Q: What surface does this antibody Fv cover on its target, a helix-turn-helix transcriptional regulator from Bacilli?

The target sequence: MAKICPRGFQPEDLEKPTPLLHLLYTQNILQGRWKLLILDFLAKGPQRFSQLQRHLGNLSQGSLTKQLKEMEADGLLQKEIYPQVPPRVDYQLTHKGRDLLPILELMVAYGQAHMPAVEDRENNQRP

The starting heavy and light variable domains: VH: QVQLKQSGPGLVQPGGSLSITCTVSGFSLDDYFMHWVRQSPGKGLEWLGVILVSGGAVYNTPFTSRLSINKDNSKSQVFFKMNSLQSNDTAIYYCARFPSRYSDSSAYWGQGTLVTVSA VL: DIQMTQSPVILSVSPGERVSFSCRASQSVFNLLHWYQQRTNGSPRLLIKYATTLQSGIPSRFSGSGSGTDFTLSINSVESEDIADYYCQQSVGYTSTFGAGTKLELK

Predicted starting complex, target first:
């Protein structure tokens, strides 16, 4: 409920299928610091937990676990367990998750067009 | 190795329907969107729509009421159906895979299917 | 709708000349712009992707430049095998549009 209901938004507005409702849905499944980065890395193929953790730098095991569980609950990714000894567990995007990739591509293109040059930066615009 | 092979009828009567099957090899429909484009002397290359990995589709606005794109990932097949054809729908119809940043960024096009709508 | 305008309609050049094809978008397409070659009776063939990246297997005489709304495809020394139609394509989001094309012919 809190994830979908921005400040000033009335409950009855959430029951109408409007463009704002669709935007809020997508915002909710992508919210936070890490989920877009996880999507970007998984777009390159299946990854183990340790690969994701290393890619995300200082993210703790508990924090990464929380992100992955939320994304799995939202239907964006799934575990793939390979029958071997020891078992191999990969995370990969679902079909629903892969449908987001054009949005990520456009976000990259926007950043390429608008990110200031390092020599001229007054503030870092990195996510 | 990547191939897009098209089938479907070449002659349609006015008001009739068009069905084309695009069979892909060398990649999986679990990983790539598939687009449809037509080409005519009067309008050049015209984008018609796309089918997403999930099976959802996005259509170019003029075609939303008469175009349906579906697929069967297990058969590596994409199905294009358009209804209510008129003479100005005469064109070469292509299935295509467009460049993508997150996978093989090459583009591939089917051989085209010439569709003639008799006057 | 993002409209793609190509100019000129026809380019007539002699072998060995440098030629440039222009493509303009009605609004920014960032670098999400691709160039195709189509020979008579052929399907479109990707030349340049993402405005400037040469596709594998395409001769280095082809190059692309531009971003935002104004884009250029160049051939630095035209060869007879380059006789074809040339199209630009924008791929913003889930949809796409193509320019009307430029025909390259030899004098």
């Amino acid at each position: 409920m809190a994830k979908i209901c921005p400040r000033g938004f009335q409950p009855e507005d959430l029951e109408k299928p409007t463009p704002l409702l669709h935007l809020l849905y997508t915002q909710n499944i992508l919210q936070g610091r890490w989920k877009l980065l996880i999507l970007d890395f998984l777009a390159k193929g299946p990854q183990r937990f340790s690969q994701l953790q290393r890619h995300l730098g200082n993210l703790s095991q508990g924090s990464l676990t929380k992100q992955l569980k939320e994304m799995e609950a939202d239907g964006l990714l799934q575990k793939e367990i390979y029958p071997q000894v020891p078992p191999r567990v990969d995370y990969q995007l679902t079909h629903k998750g892969r449908d987001l990739l054009p949005i990520l591509e456009l976000m990259v293109a926007y950043g390429q067009a608008h990110m200031p040059a390092v020599e001229d930066r007054e503030n870092n615009q990195r996510p | 190795q990547v191939q897009l092979k098209q089938s479907g009828p070449g002659l349609v009567q006015p008001g009739g329907s068009l069905s084309i099957t695009c069979t892909v090899s060398g990649f999986s429909l679990d990983d790539y969107f598939m687009h449809w484009v037509r080409q005519s002397p009067g309008k050049g290359l015209e984008w018609l729509g796309v089918i997403l990995v999930s099976g959802g589709a996005v259509y170019n606005t003029p075609f939303t009421s008469r175009l349906s794109i579906n697929k069967d990932n297990s058969k590596s097949q994409v199905f294009f159906k358009m209804n209510s054809l008129q003479s100005n729908d005469t064109a070469i119809y292509y299935c295509a895979r467009f460049p993508s940043r997150y996978s093989d960024s090459s583009a591939y096009w089917g051989q085209g299917t010439l569709v003639t709508v008799s006057a | 709708d993002i409209q793609m305008t190509q100019s000129p309609v026809i380019l007539s050049v002699s072998p060995g000349e440098r030629v440039s094809f222009s493509c303009r978008a009605s609004q920014s397409v960032f670098n999400l712009l691709h160039w195709y070659q189509q020979r008579t009776n052929g399907s479109p063939r990707l030349l340049i992707k993402y405005a400037t990246t040469l596709q594998s297997g395409i001769p280095s005489r082809f190059s692309g430049s531009g971003s935002g709304t104004d884009f250029t495809l160049s051939i630095n020394s035209v060869e007879s095998e380059d006789i074809a139609d040339y199209y630009c394509q924008q791929s913003v989001g889930y949809t796409s549009t193509f320019g009307a094309g430029t025909k390259l012919e030899l004098k």

A: It covers a helical surface running from target His95 to His114, along with Asp40 and Ala43 on another helix. Charged residues such as Arg98, Asp99 and Glu105 lie among nonpolar ones such as Pro102, Ile103, Leu106 and Ala109. Numbering is sequential along each chain, and antibody residues are marked heavy or light. Every structure and outcome here is computed, not measured in a laboratory.

Q: With the starting design as the parent, would you expect heavy p.Leu52His + light p.Tyr50Trp to loosen the hold on the target?

A: Yes, the predicted hold loosens. In the parent, heavy Leu52 in CDR-H2 rests against target Asp99, while light Tyr50 in CDR-L2 lies against target Glu105 and hydrogen-bonds to it. The mutant cannot be placed reliably, so its contacts are unknown and neither replacement can be singled out.

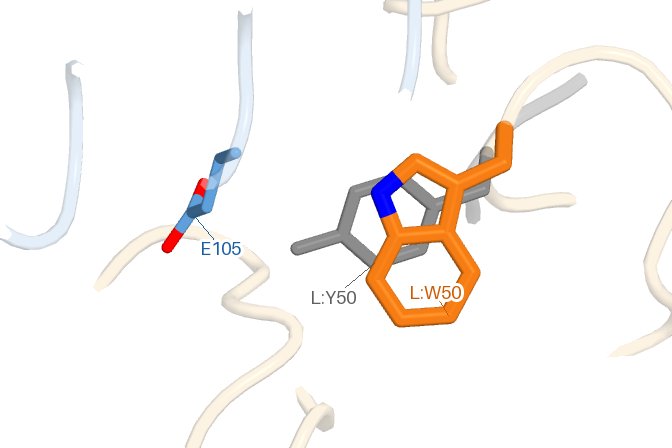
Light p.Tyr50Trp beside target Glu105, with the old side chain in gray, the new one in orange and target residues in blue. Throughout, dashed lines are the polar contacts of just the one model drawn; the description keeps to bonds found in a majority of the models.

Q: How do you rate light p.Tyr94Gln as a change to binding?

A: Harmful, by prediction. Light Tyr94 in CDR-L3 hydrogen-bonds to the backbone of target Asp99 and lies against Pro102 and Ile103. The mutant has no dependable modelled position. Glutamine can form hydrogen bonds, but it presumably makes a poor substitute for a broad ring against those nonpolar side chains.

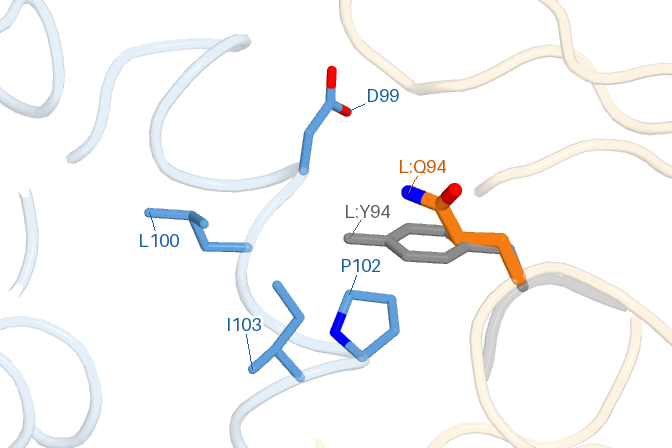
Light p.Tyr94Gln near target Asp99, Pro102 and Ile103.

Q: Is there any binding benefit from light p.Tyr50Pro + p.Tyr94Asn?

A: None; the pair is a predicted liability. It removes the tyrosine at target Glu105 and the one at Asp99, Pro102 and Ile103, and no trustworthy arrangement emerges. Proline may constrain its loop, and asparagine is small and polar, but their effects cannot be separated.

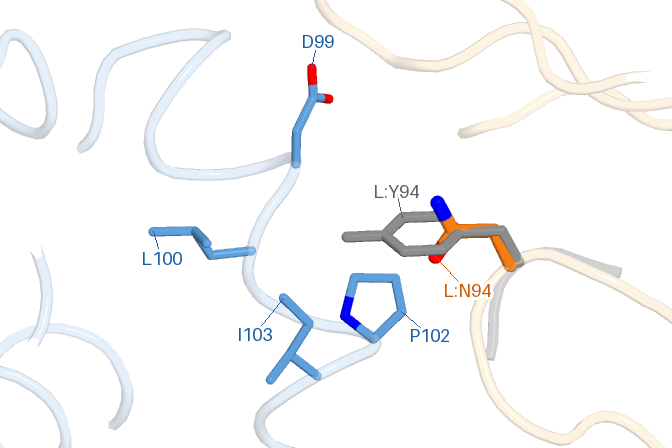
Light p.Tyr94Asn near target Asp99, Pro102 and Ile103.

Q: Tell me plainly whether heavy p.Asp31Ile helps or harms binding.

A: It helps in the prediction, and this mutant becomes the parent. Heavy Asp31 in CDR-H1 forms a salt bridge with target Arg98, whereas isoleucine nestles against the same residue. Arginine has a hydrocarbon stretch beneath its charged tip, and covering that may be worth more than an ion pair that competes with water.

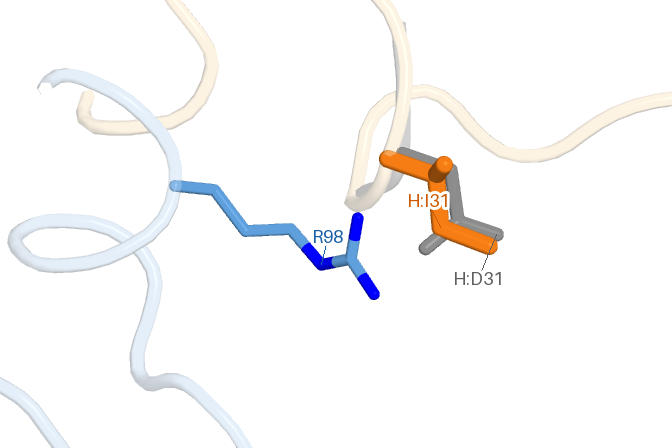
Heavy p.Asp31Ile beside target Arg98.

Q: Does the light p.Tyr94His mutant gain or lose affinity?

A: It loses predicted affinity. Histidine keeps the hydrogen bond to the target Asp99 backbone and still touches Pro102 and Ile103, and light Leu32 even picks up target Leu106. The contacts therefore do not explain the loss. Possibly the smaller, more polar ring covers this patch less well.

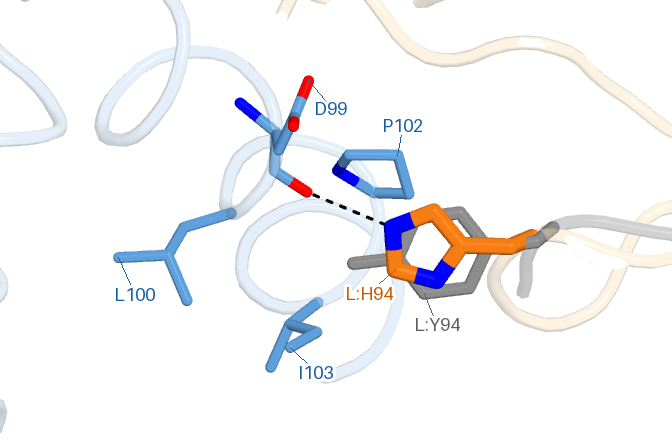
Light p.Tyr94His near target Asp99, Pro102 and Ile103.

Q: Would you expect heavy p.Leu52Ile + light p.Tyr50Ala to loosen the hold?

A: No, the modelled hold is about the same, and the parent stays. Isoleucine meets target Asp99 as leucine does, while alanine gives up the tyrosine's contacts with Glu105. Elsewhere, heavy Arg101 gains a salt bridge to target Asp40 and light Leu32 reaches Leu106. Those gains may offset the loss, and light Tyr50 appears dispensable in this combination.

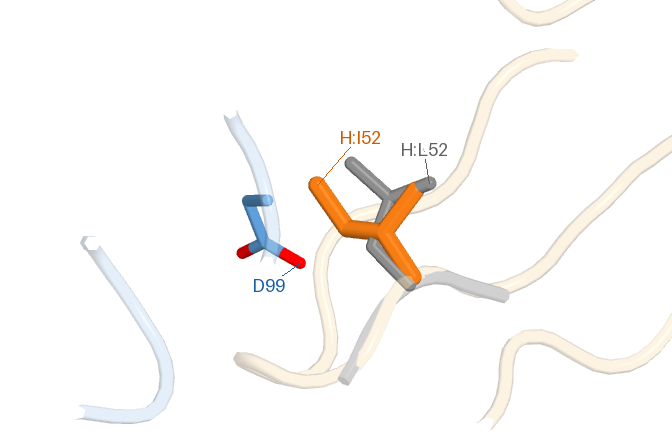
Heavy p.Leu52Ile beside target Asp99.

Q: How does light p.Tyr94Glu rate?

A: Most likely harmful to binding, as computed. Glutamate still touches target Pro102, but loses both Ile103 and the hydrogen bond to the Asp99 backbone. Its carboxylate cannot normally donate a hydrogen bond, and a negative charge probably sits badly between a nonpolar patch and an aspartate.

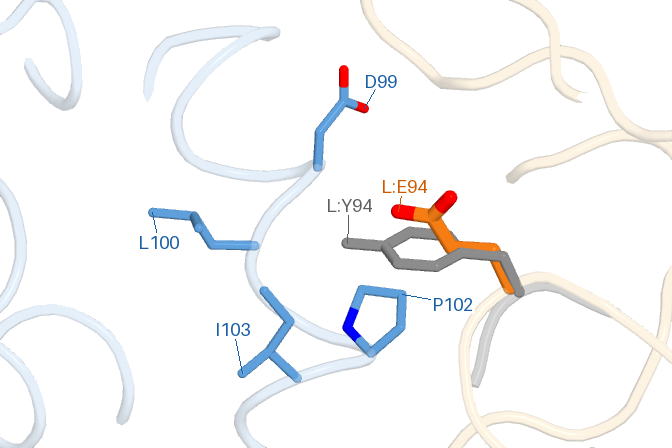
Light p.Tyr94Glu near target Asp99, Pro102 and Ile103.

Q: Any binding benefit from heavy p.Val53Asp + p.Tyr102Gln?

A: None; the predicted loss is large. In the parent, heavy Val53 sits against target His95 and Arg98, with a backbone hydrogen bond to Asp99. Heavy Tyr102 in CDR-H3 hydrogen-bonds to target Asp40 and fits against it and Ala43, Leu101, Leu104 and Glu105. The mutant finds no convincing placement. Both replacements exchange hydrophobic surface for polar groups, which plausibly costs packing, though either could be the main cause.

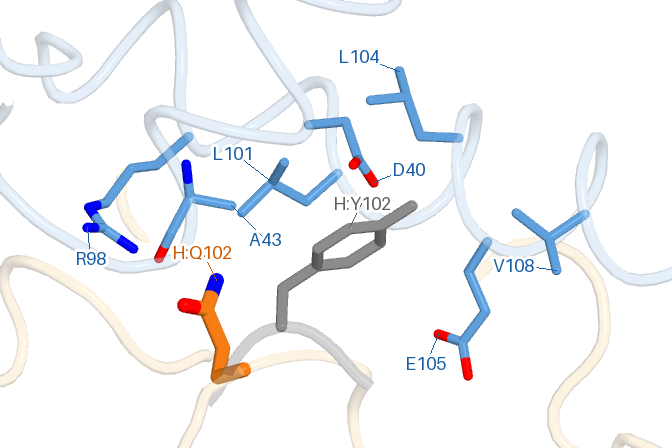
Heavy p.Tyr102Gln, laid onto the parent's pose, among target Asp40, Ala43, Leu101, Leu104 and Glu105.

Q: Plainly, does light p.Val92Ile help or harm binding?

A: Neither, really, in the prediction, so valine stays. Both residues touch target Leu106 from CDR-L3. The extra carbon finds no new partner, which suggests that valine already supplies what this hydrophobic contact needs.

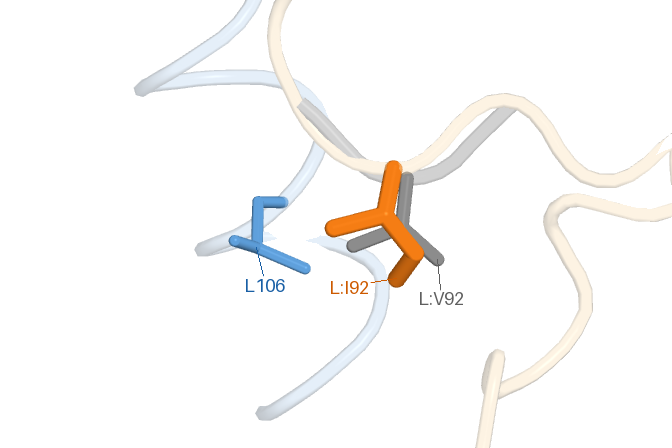
Light p.Val92Ile beside target Leu106.

Q: Tell me whether the light p.Phe30Lys mutant gains or loses affinity.

A: It loses a great deal of predicted affinity. Light Phe30 in CDR-L1 spreads across target Leu106, Ala109, Tyr110 and Ala113, and with lysine the antibody's position becomes uncertain. That face of the helix is largely nonpolar, so a flexible, charged side chain probably loses the ring's packing without finding a partner for its charge.

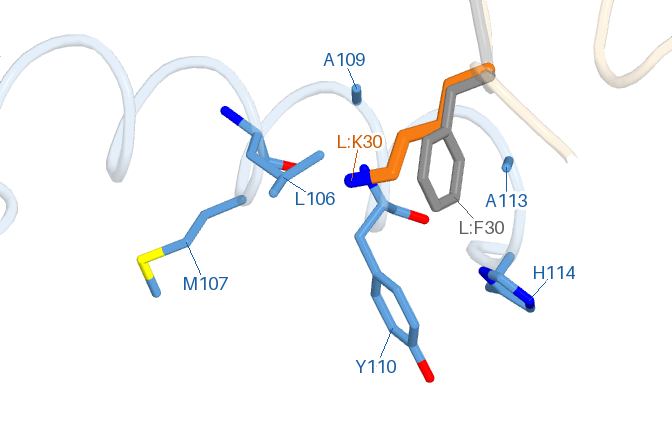
Light p.Phe30Lys, laid onto the parent's pose, near target Leu106, Ala109, Tyr110 and Ala113.

Q: Would you expect heavy p.Leu52Gly + light p.Tyr94Thr to loosen the hold?

A: Yes, the predicted hold loosens sharply. Both parent residues meet target Asp99, and the tyrosine also covers Pro102 and Ile103. No reliable complex emerges for the mutant. Shrinking both side chains may leave this area poorly filled, and glycine may make its loop more flexible, but the share of each is unknown.

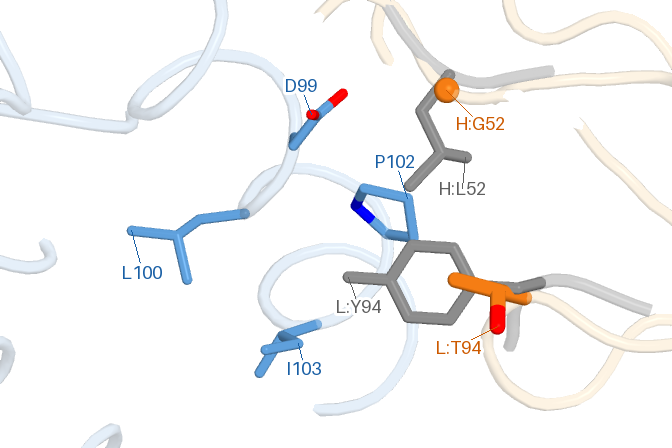
Light p.Tyr94Thr and heavy p.Leu52Gly near target Asp99, Pro102 and Ile103.

Q: Rate heavy p.Phe33Gln + p.Leu52Arg for its effect on binding.

A: Roughly neutral, by prediction, and the parent is kept. Heavy Phe33 in CDR-H1 lies against target Asp99 and Pro102, whereas glutamine only grazes Pro102. Heavy Arg52 preserves the leucine's contact with Asp99 and adds a salt bridge to it, and light Leu32 gains target Leu106. This may be a trade of lost ring packing for a new charge pair, though neither replacement is seen alone.

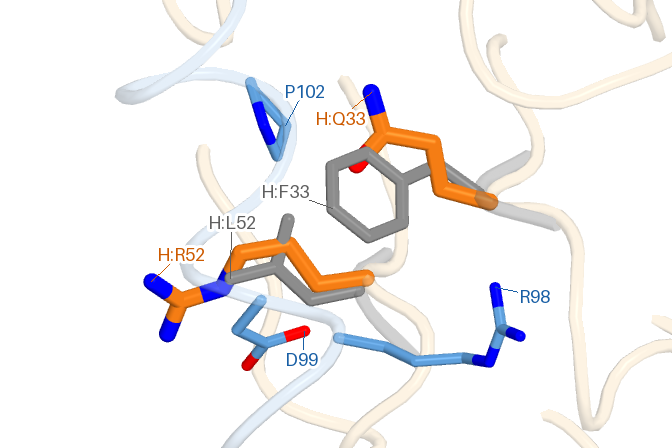
Heavy p.Phe33Gln and p.Leu52Arg near target Arg98, Asp99 and Pro102.

Q: Is there any binding benefit from heavy p.Ser100Phe?

A: Yes, a predicted benefit, and this mutant is the new parent. Heavy Ser100 in CDR-H3 has no lasting contact with the target, but phenylalanine reaches Leu101, Pro102 and Glu105. Its neighbor, heavy Arg101, gains a salt bridge to target Asp40 and a contact with Val108. Heavy Asp30 loses its packing against target His95, as does light Tyr50 against Glu105. Filling unused space with a hydrophobic ring seems to outweigh those losses.

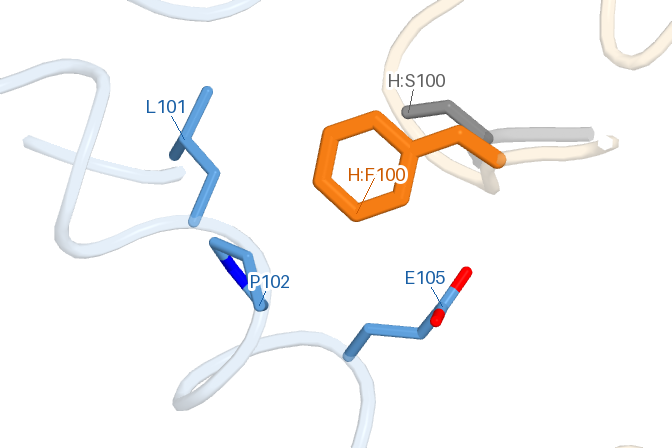
Heavy p.Ser100Phe beside target Leu101, Pro102 and Glu105.

Q: Tell me plainly whether light p.Phe30Tyr + p.Ser91Arg helps or harms binding.

A: It helps, as modelled, and both replacements pass into the parent. Light Tyr30 keeps the phenylalanine's contacts with target Leu106, Ala109, Tyr110 and Ala113. Light Ser91 in CDR-L3 only brushes target Glu105, whereas the longer, positive arginine forms a salt bridge with it. Light Leu32 also gains target Leu106. The salt bridge is a plausible contributor, but the improvement belongs to the pair.

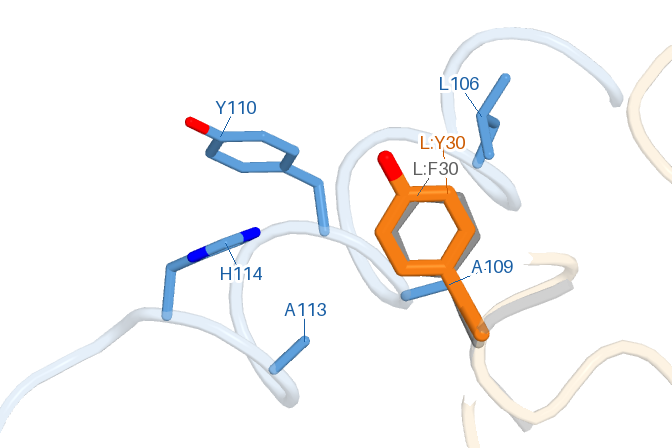
Light p.Phe30Tyr beside target Leu106, Ala109, Tyr110 and Ala113.

Q: Does the light p.Tyr94Phe mutant gain or lose affinity?

A: Neither; predicted affinity is essentially unchanged, and tyrosine stays. Without the hydroxyl, the hydrogen bond to the target Asp99 backbone disappears, but the ring still covers Pro102 and Ile103. Histidine, in an earlier parent, keeps that bond and fares worse. Together they suggest that a hydrophobic ring matters more here than the hydrogen bond.

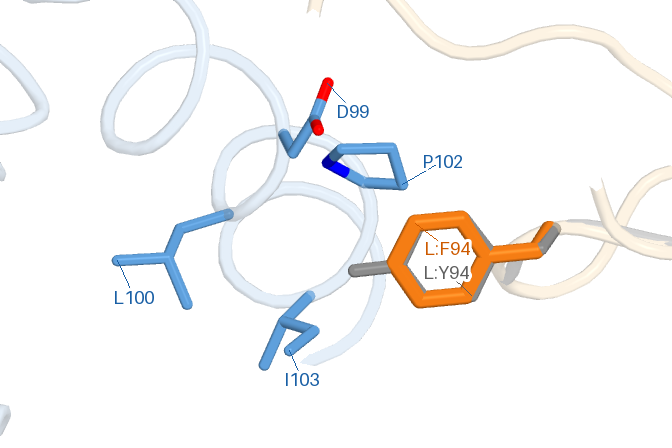
Light p.Tyr94Phe near target Asp99, Pro102 and Ile103.

Q: Would you expect light p.Tyr94Trp to loosen the hold?

A: No, the computed hold is much the same, and the parent stands. Tryptophan retains the hydrogen bond to the target Asp99 backbone and the contacts with Pro102 and Ile103. There seems to be room for a larger aromatic group, but no reward for it.

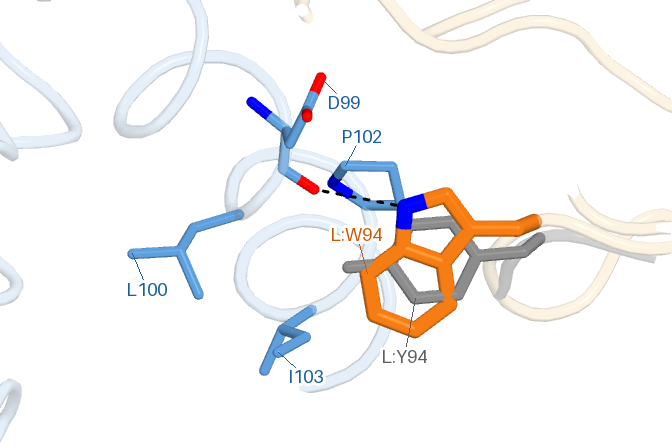
Light p.Tyr94Trp near target Asp99, Pro102 and Ile103.

Q: Which design comes out best overall?

A: The one carrying heavy p.Asp31Ile + p.Ser100Phe and light p.Phe30Tyr + p.Ser91Arg. It is predicted to bind far better than the starting design, although confidence in its modelled interface is only moderate.

Its sequences: VH: QVQLKQSGPGLVQPGGSLSITCTVSGFSLDIYFMHWVRQSPGKGLEWLGVILVSGGAVYNTPFTSRLSINKDNSKSQVFFKMNSLQSNDTAIYYCARFPFRYSDSSAYWGQGTLVTVSA VL: DIQMTQSPVILSVSPGERVSFSCRASQSVYNLLHWYQQRTNGSPRLLIKYATTLQSGIPSRFSGSGSGTDFTLSINSVESEDIADYYCQQRVGYTSTFGAGTKLELK

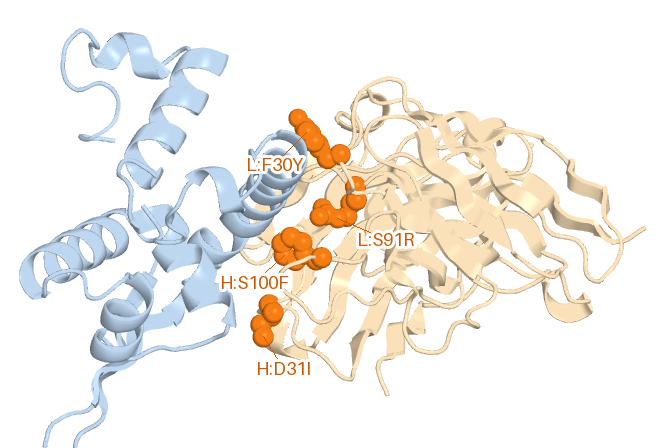
The whole final complex, with the target in pale blue, the antibody in pale orange and the side chains that differ from the start as orange spheres.

Q: What does this target want from a binder?

A: The predictions favor hydrophobic rings along its helical face. That means phenylalanine or tyrosine at light 30, over target Leu106, Ala109, Tyr110 and Ala113, and phenylalanine at heavy 100, against Leu101, Pro102 and Glu105. Light 94 takes tyrosine, phenylalanine or tryptophan over target Pro102 and Ile103. Heavy Tyr102 and Val53 also look worth keeping, though they are only ever replaced together.

At the charged residues, the predictions prefer isoleucine to aspartate at heavy 31, against target Arg98. They also favor arginine at light 91, facing target Glu105, at least in company with light Tyr30. Light 92 accepts valine or isoleucine, while light 50 and heavy 33 and 52 tolerate some paired changes.

What the predictions disfavor is lysine at light 30, and glutamine, glutamate or histidine at light 94. Keeping a hydrogen bond does not appear to make up for putting a smaller, more polar side chain over this target's nonpolar surface.